User: The target is an OmpR/PhoB-type domain-containing protein from Saccharothrix: MWRNGAVIELKLSPENHTVTTPDGARARLTPAEFRVLAYLLANRGRVLTVEEITTATGVRCIRSAVSKLRYKLGPARLLIHGVYGIGYLLREHV
The starting antibody Fv: VH: QVQLVESGGGVVQPGGSLRLSCAASGFTFSNYVMHWVRQVPGKGLEWVAIIGTGESLKYYADSVQGRFTISRDNSKKTLFLRMNSLRAEDTAVYYCAKLSRLHWGLDYWGQGTLVTVSS VL: DIQMTQSPSTLSASVGDRVTITCRASQGIDDLLAWYQQKPGKAPKLLIYKASSLQSGVPSRFSGSGSGTEFTLTITSLQPEDFATYYCQQGLLKLTFGQGTKVEIK

Predicted structure:
């Protein structure tokens, strides 16, 4: 169980396109999901527009990719914050 | 104008340590993912490390994992590479490079700083 | 890990020639490939990103194509300033460069 206010570490494995949450749970990502999560994680703490994410990742349907990421992340899905009318932010804590 | 200026290179004995710095100007440093890339003189490019816009994302080439540490100070607009347990094969020109926010290309590079590991 | 193999390693050409350099990935990488130019004593310069998109300020005689595992960089009318070494690069977090292709004066 993660403590409120603590930085939630996500570990990406580029070799097999997986993400590991602090509780040790692992999920396999599609190439599109991996690109989007990698970009969000690399820019953690910064609000990213849908246009910026699309351009950087080549993923055309960012909303769909984020929806699938949120499902696969389980409790860690709360780290992906939707900023209404703008895009997304990967938070450091929930 | 975007500028990246590496410093801290020099001659060091095997097993020694060195810290490289990369001073950034002409862009909002804290918004950009940064890389270190090295090149043995007369040879090809070898990627070394990546750091995200903060300290939460870091990855290393297998050849340097456990010996090198990438870090950044966003308030000083400076990227660092601390190199420990240096080996002869670490002799190279070390470049810092900026990742484009619009794509995954390294769109600006510094001039490089030479590290020579010799006994 | 993904291997990047460039061919040829060295290419001799004359001003005005059409030059083609190829890069092969050991696994599919979609269009996530960049091309760089490096002149002696200088840092690399980005030419092409996402396999075929031309970086700002790069002359239109440079073009890139390919997806998946096979990629090409083409210079349609080689100029004196184009004699250099060219590298392909793949990766999002961990990067891999090809070994380089040196384009020399014939």
Where is the site?

Expert: Mainly on the target's helices, around Phe34 to Asn43 and Glu52 to Thr57, bordered by Leu12, Pro14 and Arg46. Binder residues are labelled heavy or light, unlabelled residues are the target's, and numbering is sequential along each chain. All structures and binding effects here are computed, not measured.

User: Each step edits the baseline, the best design so far. Does the heavy Asn31Glu/Arg101Tyr variant lose affinity?

Expert: Heavy Asn31 grazes Asn43 and Arg46; heavy Arg101 salt-bridges Glu52 and hydrogen-bonds Tyr39 through its own backbone. Yes, predicted affinity falls sharply, and no reliable pose emerges. Losing the salt bridge may contribute.

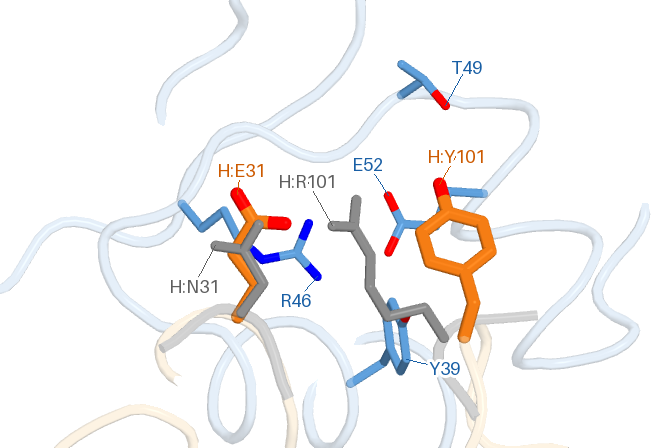
Heavy Asn31Glu/Arg101Tyr overlaid on the earlier pose, with old side chains gray, new ones orange, and target Tyr39, Arg46 and Glu52 blue. In every panel, a dashed line is a polar contact in that particular model; a bond that most other predictions lack is treated as absent in the text.

User: Is heavy Tyr59Asn with light Lys50Arg/Leu93Ile a stronger binder than the baseline?

Expert: Heavy Tyr59 and light Lys50 hydrogen-bond the backbones of Leu12 and Thr55 respectively; light Leu93 nestles against Leu12, Pro14 and Ala38. No, predicted binding is about equivalent, so the baseline stays. Light Arg50 keeps its bond, heavy Asn59 only brushes Pro14, and light Ile93 loses Ala38. Packing on Thr55 and Phe34 also drops elsewhere. The bond to Leu12 seems dispensable.

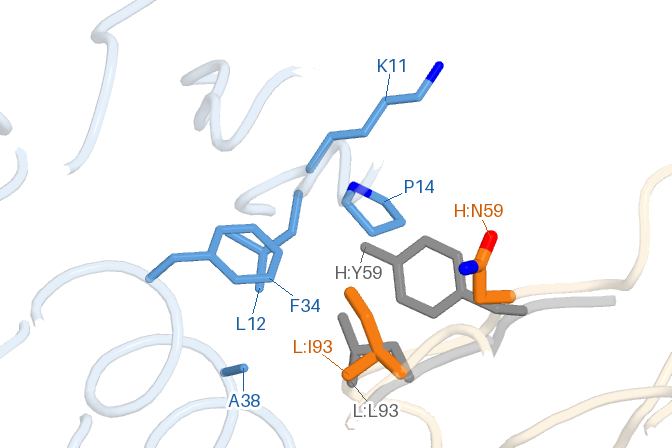
Heavy Tyr59Asn and light Leu93Ile beside Leu12, Pro14 and Ala38.

User: What does heavy Val33His/Tyr59Trp do to the strength of the complex?

Expert: Heavy Val33 rests on Ala42, and heavy Tyr59 bonds to Leu12. The pair greatly weakens the modelled complex, leaving its arrangement uncertain. Either larger ring could crowd the interface.

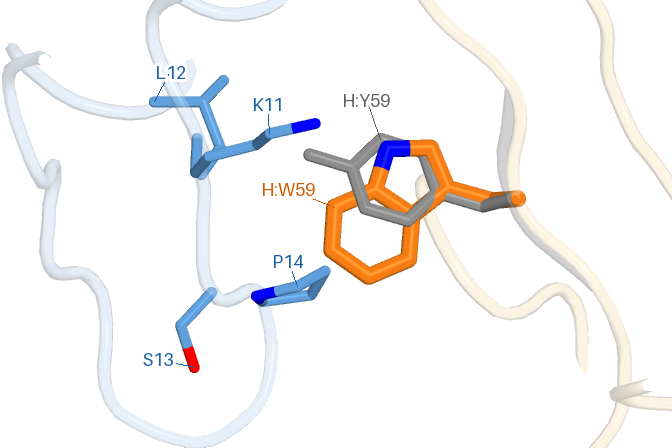
Heavy Tyr59Trp overlaid on the earlier pose, near Leu12 and Pro14.

User: Thinking about heavy Val33Met/Leu57Tyr. Worth it?

Expert: Both original residues touch Ala42, and heavy Leu57 also meets Leu41. Probably not; binding is predicted to fall steeply, with no dependable pose. Space around Ala42 may be tight.

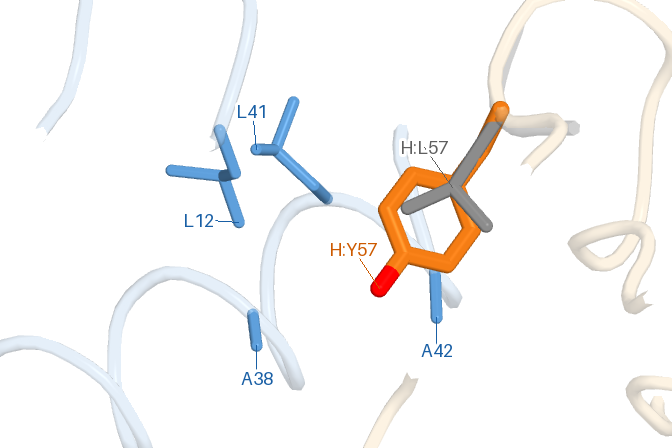
Heavy Leu57Tyr beside Leu41 and Ala42.

User: Is heavy Thr53Gly/Trp104Phe deleterious to binding?

Expert: Heavy Thr53 shares a backbone hydrogen bond with Ala42 and touches Asn43; heavy Trp104 lies against Ala38 and Tyr39 and bonds to Ala56's backbone. Yes, it is predicted to be severely deleterious, with no clear pose. Glycine may loosen CDR-H2, and phenylalanine lacks tryptophan's hydrogen-bond donor.

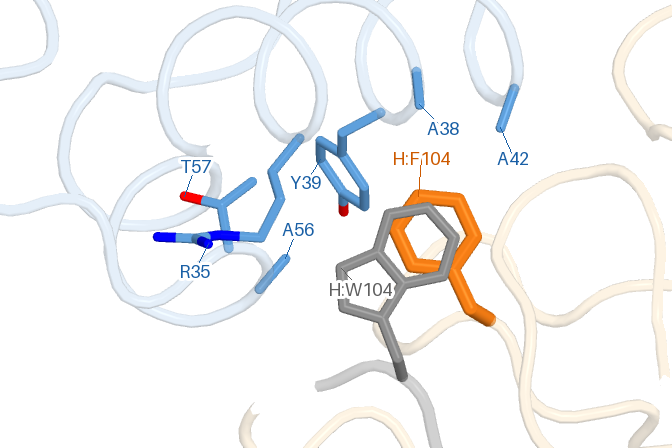
Heavy Trp104Phe among Ala38, Tyr39 and Ala56.

User: Does heavy Leu99Gln/Trp104Phe with light Leu92Ile lose affinity?

Expert: Heavy Leu99 has no stable contact, heavy Trp104 sits as just described, and light Leu92 meets Phe34 and Arg35. No, it gains predicted affinity and becomes the baseline. Heavy Phe104 fits against Tyr39 and Thr57, light Ile92 keeps both partners, and heavy Gln99 stays off the target. No single edit can take credit, but the smaller ring appears acceptable, casting suspicion on heavy Thr53Gly in the previous step.

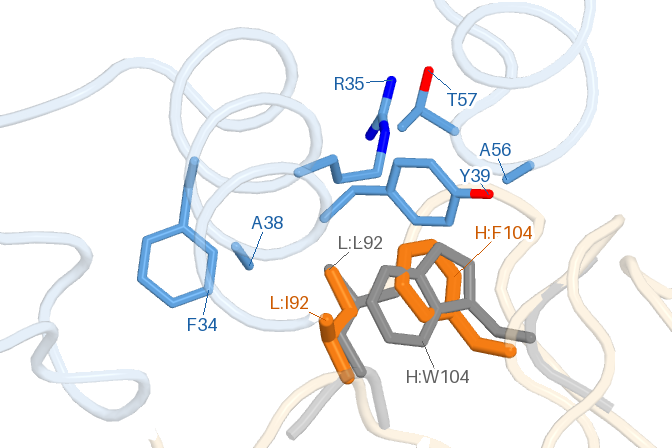
Heavy Trp104Phe and light Leu92Ile with Phe34, Arg35, Tyr39 and Thr57.

User: Is heavy Gly52Ala/Leu102Glu stronger than this baseline?

Expert: Heavy Gly52 skims Ala42; heavy Leu102 leans on Thr55 and bonds backbone to backbone with Ala56. No, it is predicted to be far weaker, without a trustworthy pose. An added methyl may crowd Ala42, or burying a charge may be costly.

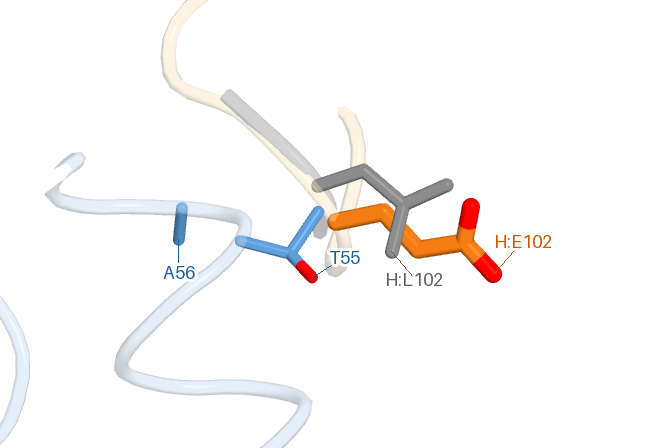
Heavy Leu102Glu beside Thr55 and Ala56.

User: What does heavy Gly105Ser with light Gln55Glu do to the complex?

Expert: Neither original residue holds a target contact. The pair strengthens predicted binding and is carried forward. The replacements make no steady contact either, so contacts don't explain the gain.

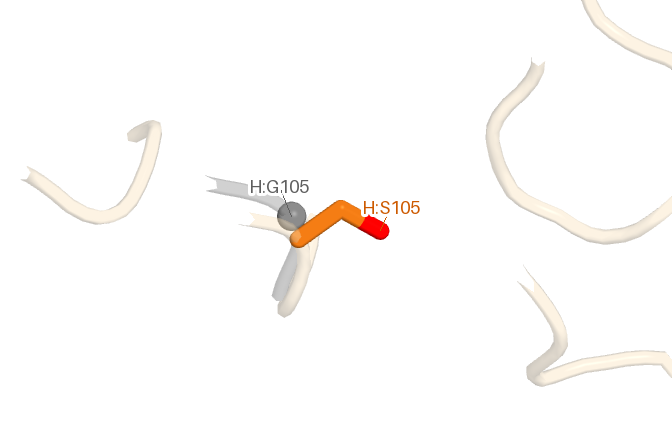
Heavy Gly105Ser, with no target residue close enough to draw.

User: Is heavy Gly52Ser/Ser100Asp/Arg101Phe worth making?

Expert: Heavy Gly52 skims Ala42, heavy Ser100 has no lasting contact, and heavy Arg101 engages Tyr39 and Glu52. Probably not; a large loss is predicted, and the pose is unresolved. Removing a positive charge while adding a negative one plausibly suits Glu52 poorly.

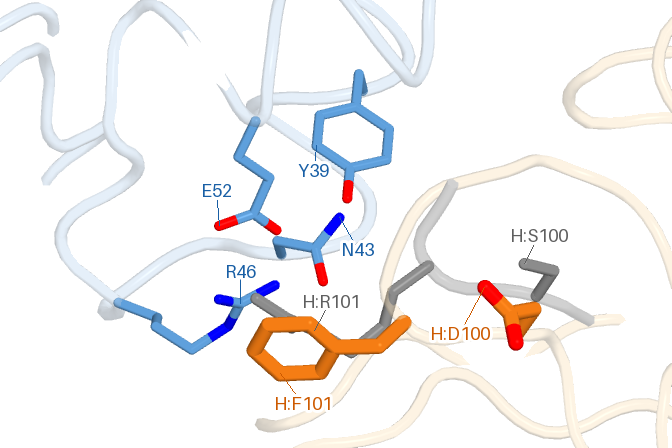
Heavy Ser100Asp/Arg101Phe with Tyr39, Arg46 and Glu52.

User: Is heavy Ser56Tyr/Leu57Ile with light Ile92Leu deleterious?

Expert: Heavy Ser56 brushes Leu41 and Arg44, heavy Leu57 covers Leu41 and Ala42, and light Ile92 meets Phe34 and Arg35. Yes, strongly so in the prediction, which gives no reliable pose. Light Leu92 was accommodated in the starting design, so the heavy edits are likelier causes.

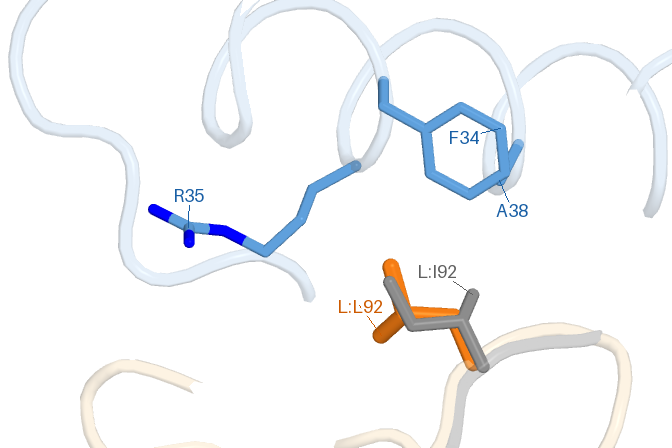
Light Ile92Leu beside Phe34 and Arg35.

User: Does heavy Tyr59Met with light Leu32Val lose affinity?

Expert: Heavy Tyr59 lies on Leu12 and bonds to its backbone; light Leu32 rests against Arg35. No, a gain is predicted, making this the baseline. Heavy Met59 settles on Pro14, while light Val32 scarcely reaches Arg35. Flexible, nonpolar methionine may suit the proline ring, though neither edit is tested alone.

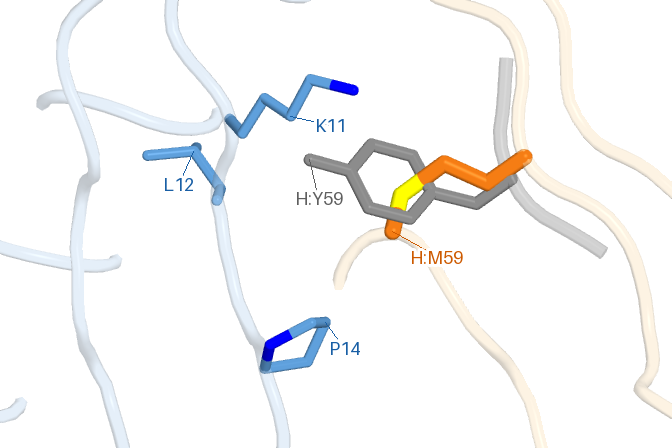
Heavy Tyr59Met near Leu12 and Pro14.

User: Is heavy Gly52Ser/Thr53Gly/Arg101Phe a stronger binder?

Expert: Heavy Gly52 borders Ala42, heavy Thr53 now hydrogen-bonds Ala42 and touches Asn43 and Arg46, and heavy Arg101 pairs with Glu52. No, computed binding is much weaker, with no settled pose. Stripping polar anchors from CDR-H2 and CDR-H3 is a plausible cause.

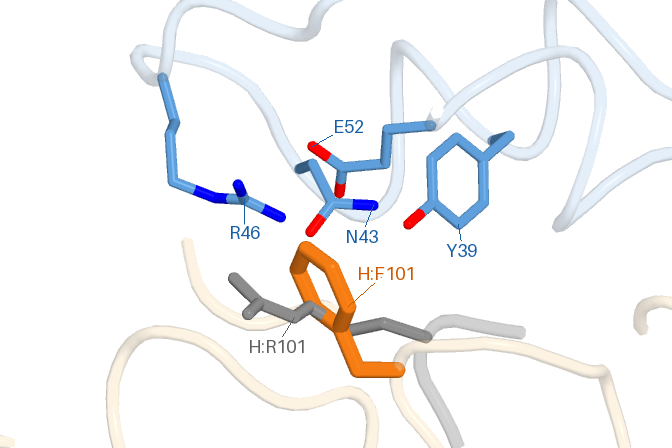
Heavy Arg101Phe with Tyr39, Arg46 and Glu52.

User: What does heavy Asn31Tyr/Leu57Val do to binding strength?

Expert: Heavy Asn31 now hydrogen-bonds and lies against Arg46; heavy Leu57 covers Leu41 and Ala42. The pair greatly weakens predicted binding. Heavy Tyr31 touches Arg46 without the bond, and heavy Val57 loses Ala42. Heavy Thr53 also loses a bond to Ala42, and a new one from heavy Arg101 to Asn43 apparently cannot compensate.

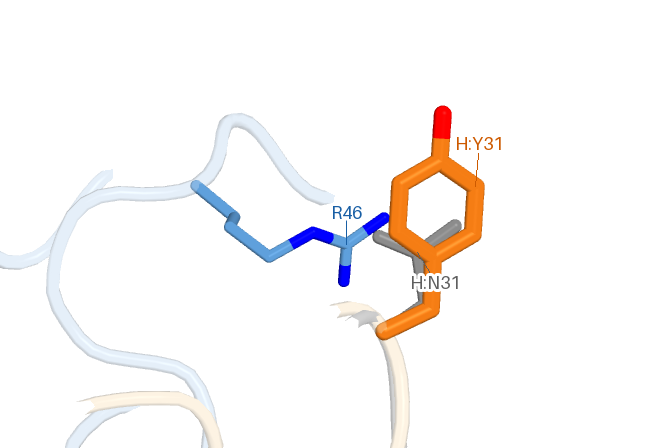
Heavy Asn31Tyr beside Arg46.

User: Thinking about heavy Thr53Gln with light Leu93Tyr. Worth it?

Expert: Heavy Thr53 holds Ala42, Asn43 and Arg46; light Leu93 sits among Leu12, Pro14 and Ala38. Probably not; binding is expected to drop sharply, and no clear pose results. Either replacement may be too large for its space.

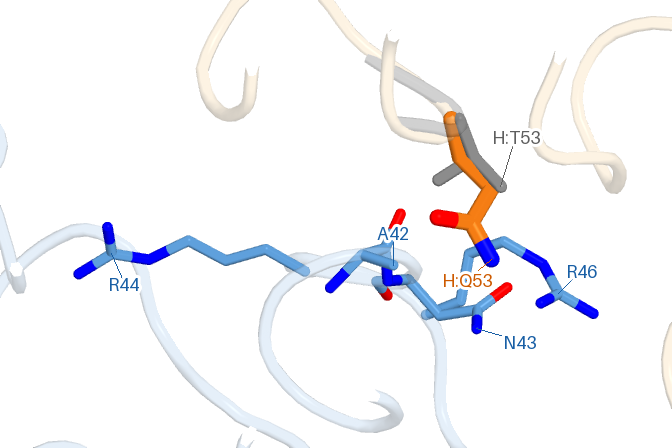
Heavy Thr53Gln overlaid on the earlier pose, near Ala42, Asn43 and Arg46.

User: Is heavy Ser56Gly/Leu57Ile deleterious?

Expert: Heavy Ser56 lightly touches Leu41 and Arg44, and heavy Leu57 covers Leu41 and Ala42. Yes, it is predicted to be highly deleterious. Both replacements keep the same partners, so contacts leave this unexplained.

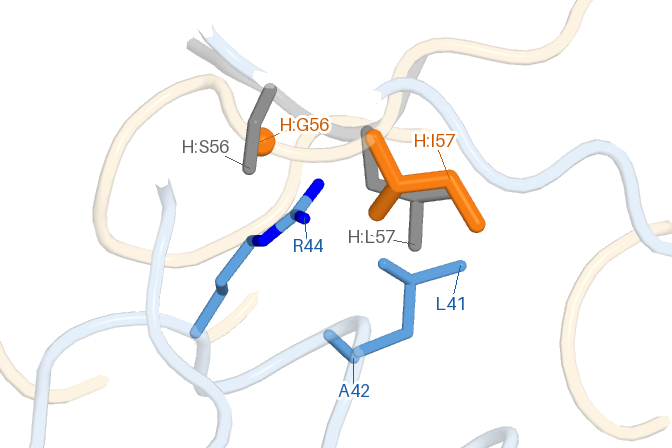
Heavy Ser56Gly/Leu57Ile with Leu41, Ala42 and Arg44.

User: Does heavy Thr53Gly with light Asp30Val lose affinity?

Expert: Heavy Thr53 bonds to Ala42, and light Asp30 salt-bridges Arg35. Yes, much predicted affinity is lost, and the pose is uncertain. Glycine has no hydroxyl and valine no charge, so either edit could remove an anchor.

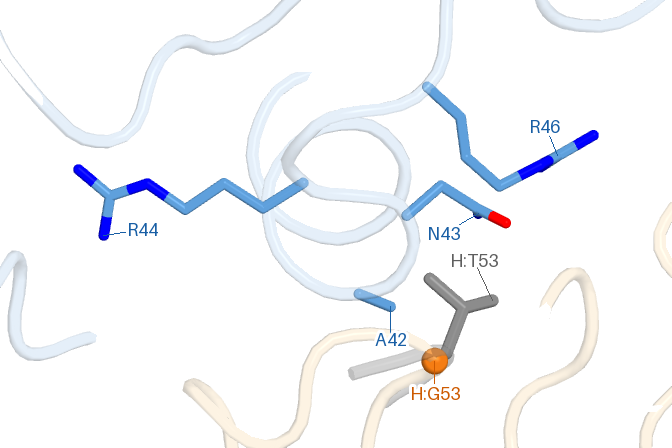
Heavy Thr53Gly overlaid on the earlier pose, beside Ala42, Asn43 and Arg46.

User: Is heavy Ser30Met with light Leu93Trp stronger than the baseline?

Expert: Heavy Ser30 has no regular partner; light Leu93 meets Leu12, Pro14 and Ala38. No, it is modelled as far weaker, with no dependable pose. Tryptophan probably overfills that space, consistent with the losing tyrosine variant and the tolerated isoleucine one.

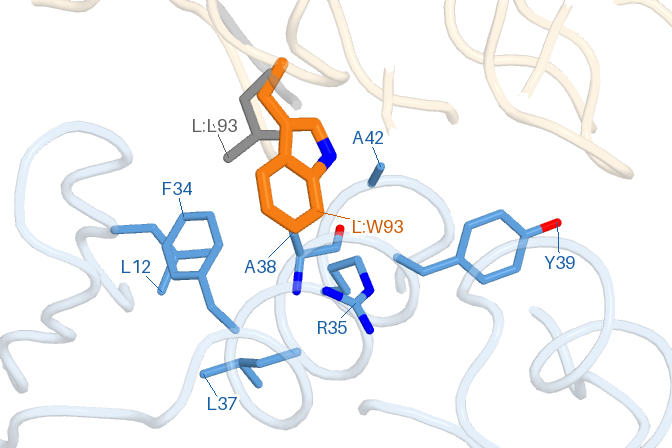
Light Leu93Trp overlaid on the earlier pose, among Leu12, Phe34 and Ala38.

User: Which design is best overall?

Expert: The one carrying heavy Tyr59Met/Leu99Gln/Trp104Phe/Gly105Ser and light Leu32Val/Gln55Glu/Leu92Ile. It is predicted to bind far better than the start, with a confidently modelled interface.
Its sequence: VH: QVQLVESGGGVVQPGGSLRLSCAASGFTFSNYVMHWVRQVPGKGLEWVAIIGTGESLKMYADSVQGRFTISRDNSKKTLFLRMNSLRAEDTAVYYCAKQSRLHFSLDYWGQGTLVTVSS VL: DIQMTQSPSTLSASVGDRVTITCRASQGIDDVLAWYQQKPGKAPKLLIYKASSLESGVPSRFSGSGSGTEFTLTITSLQPEDFATYYCQQGILKLTFGQGTKVEIK

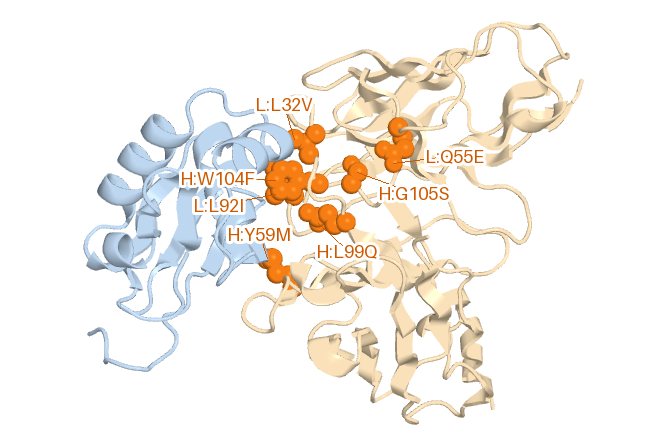
The final complex, target pale blue and binder pale orange, with changed side chains as orange spheres.

User: What does this target want from a binder?

Expert: The predictions favor modestly sized nonpolar side chains: heavy Val33 and Leu57 around Ala42, heavy Leu102 on Thr55, heavy Met59 and light Leu93 at Pro14, and light Ile92 on Phe34. Heavy Phe104 supplies a ring against Tyr39 and Thr57.

They also favor keeping polar anchors: positive heavy Arg101 for Glu52, negative light Asp30 for Arg35, and hydrogen bonds from heavy Thr53 to Ala42 and heavy Asn31 to Arg46.

They disfavor extra bulk near Ala42, aromatics at heavy 101 or light 93, glycine at heavy 53, and even conservative replacements of heavy Leu57. Because edits always come in groups, each of these preferences remains an inference.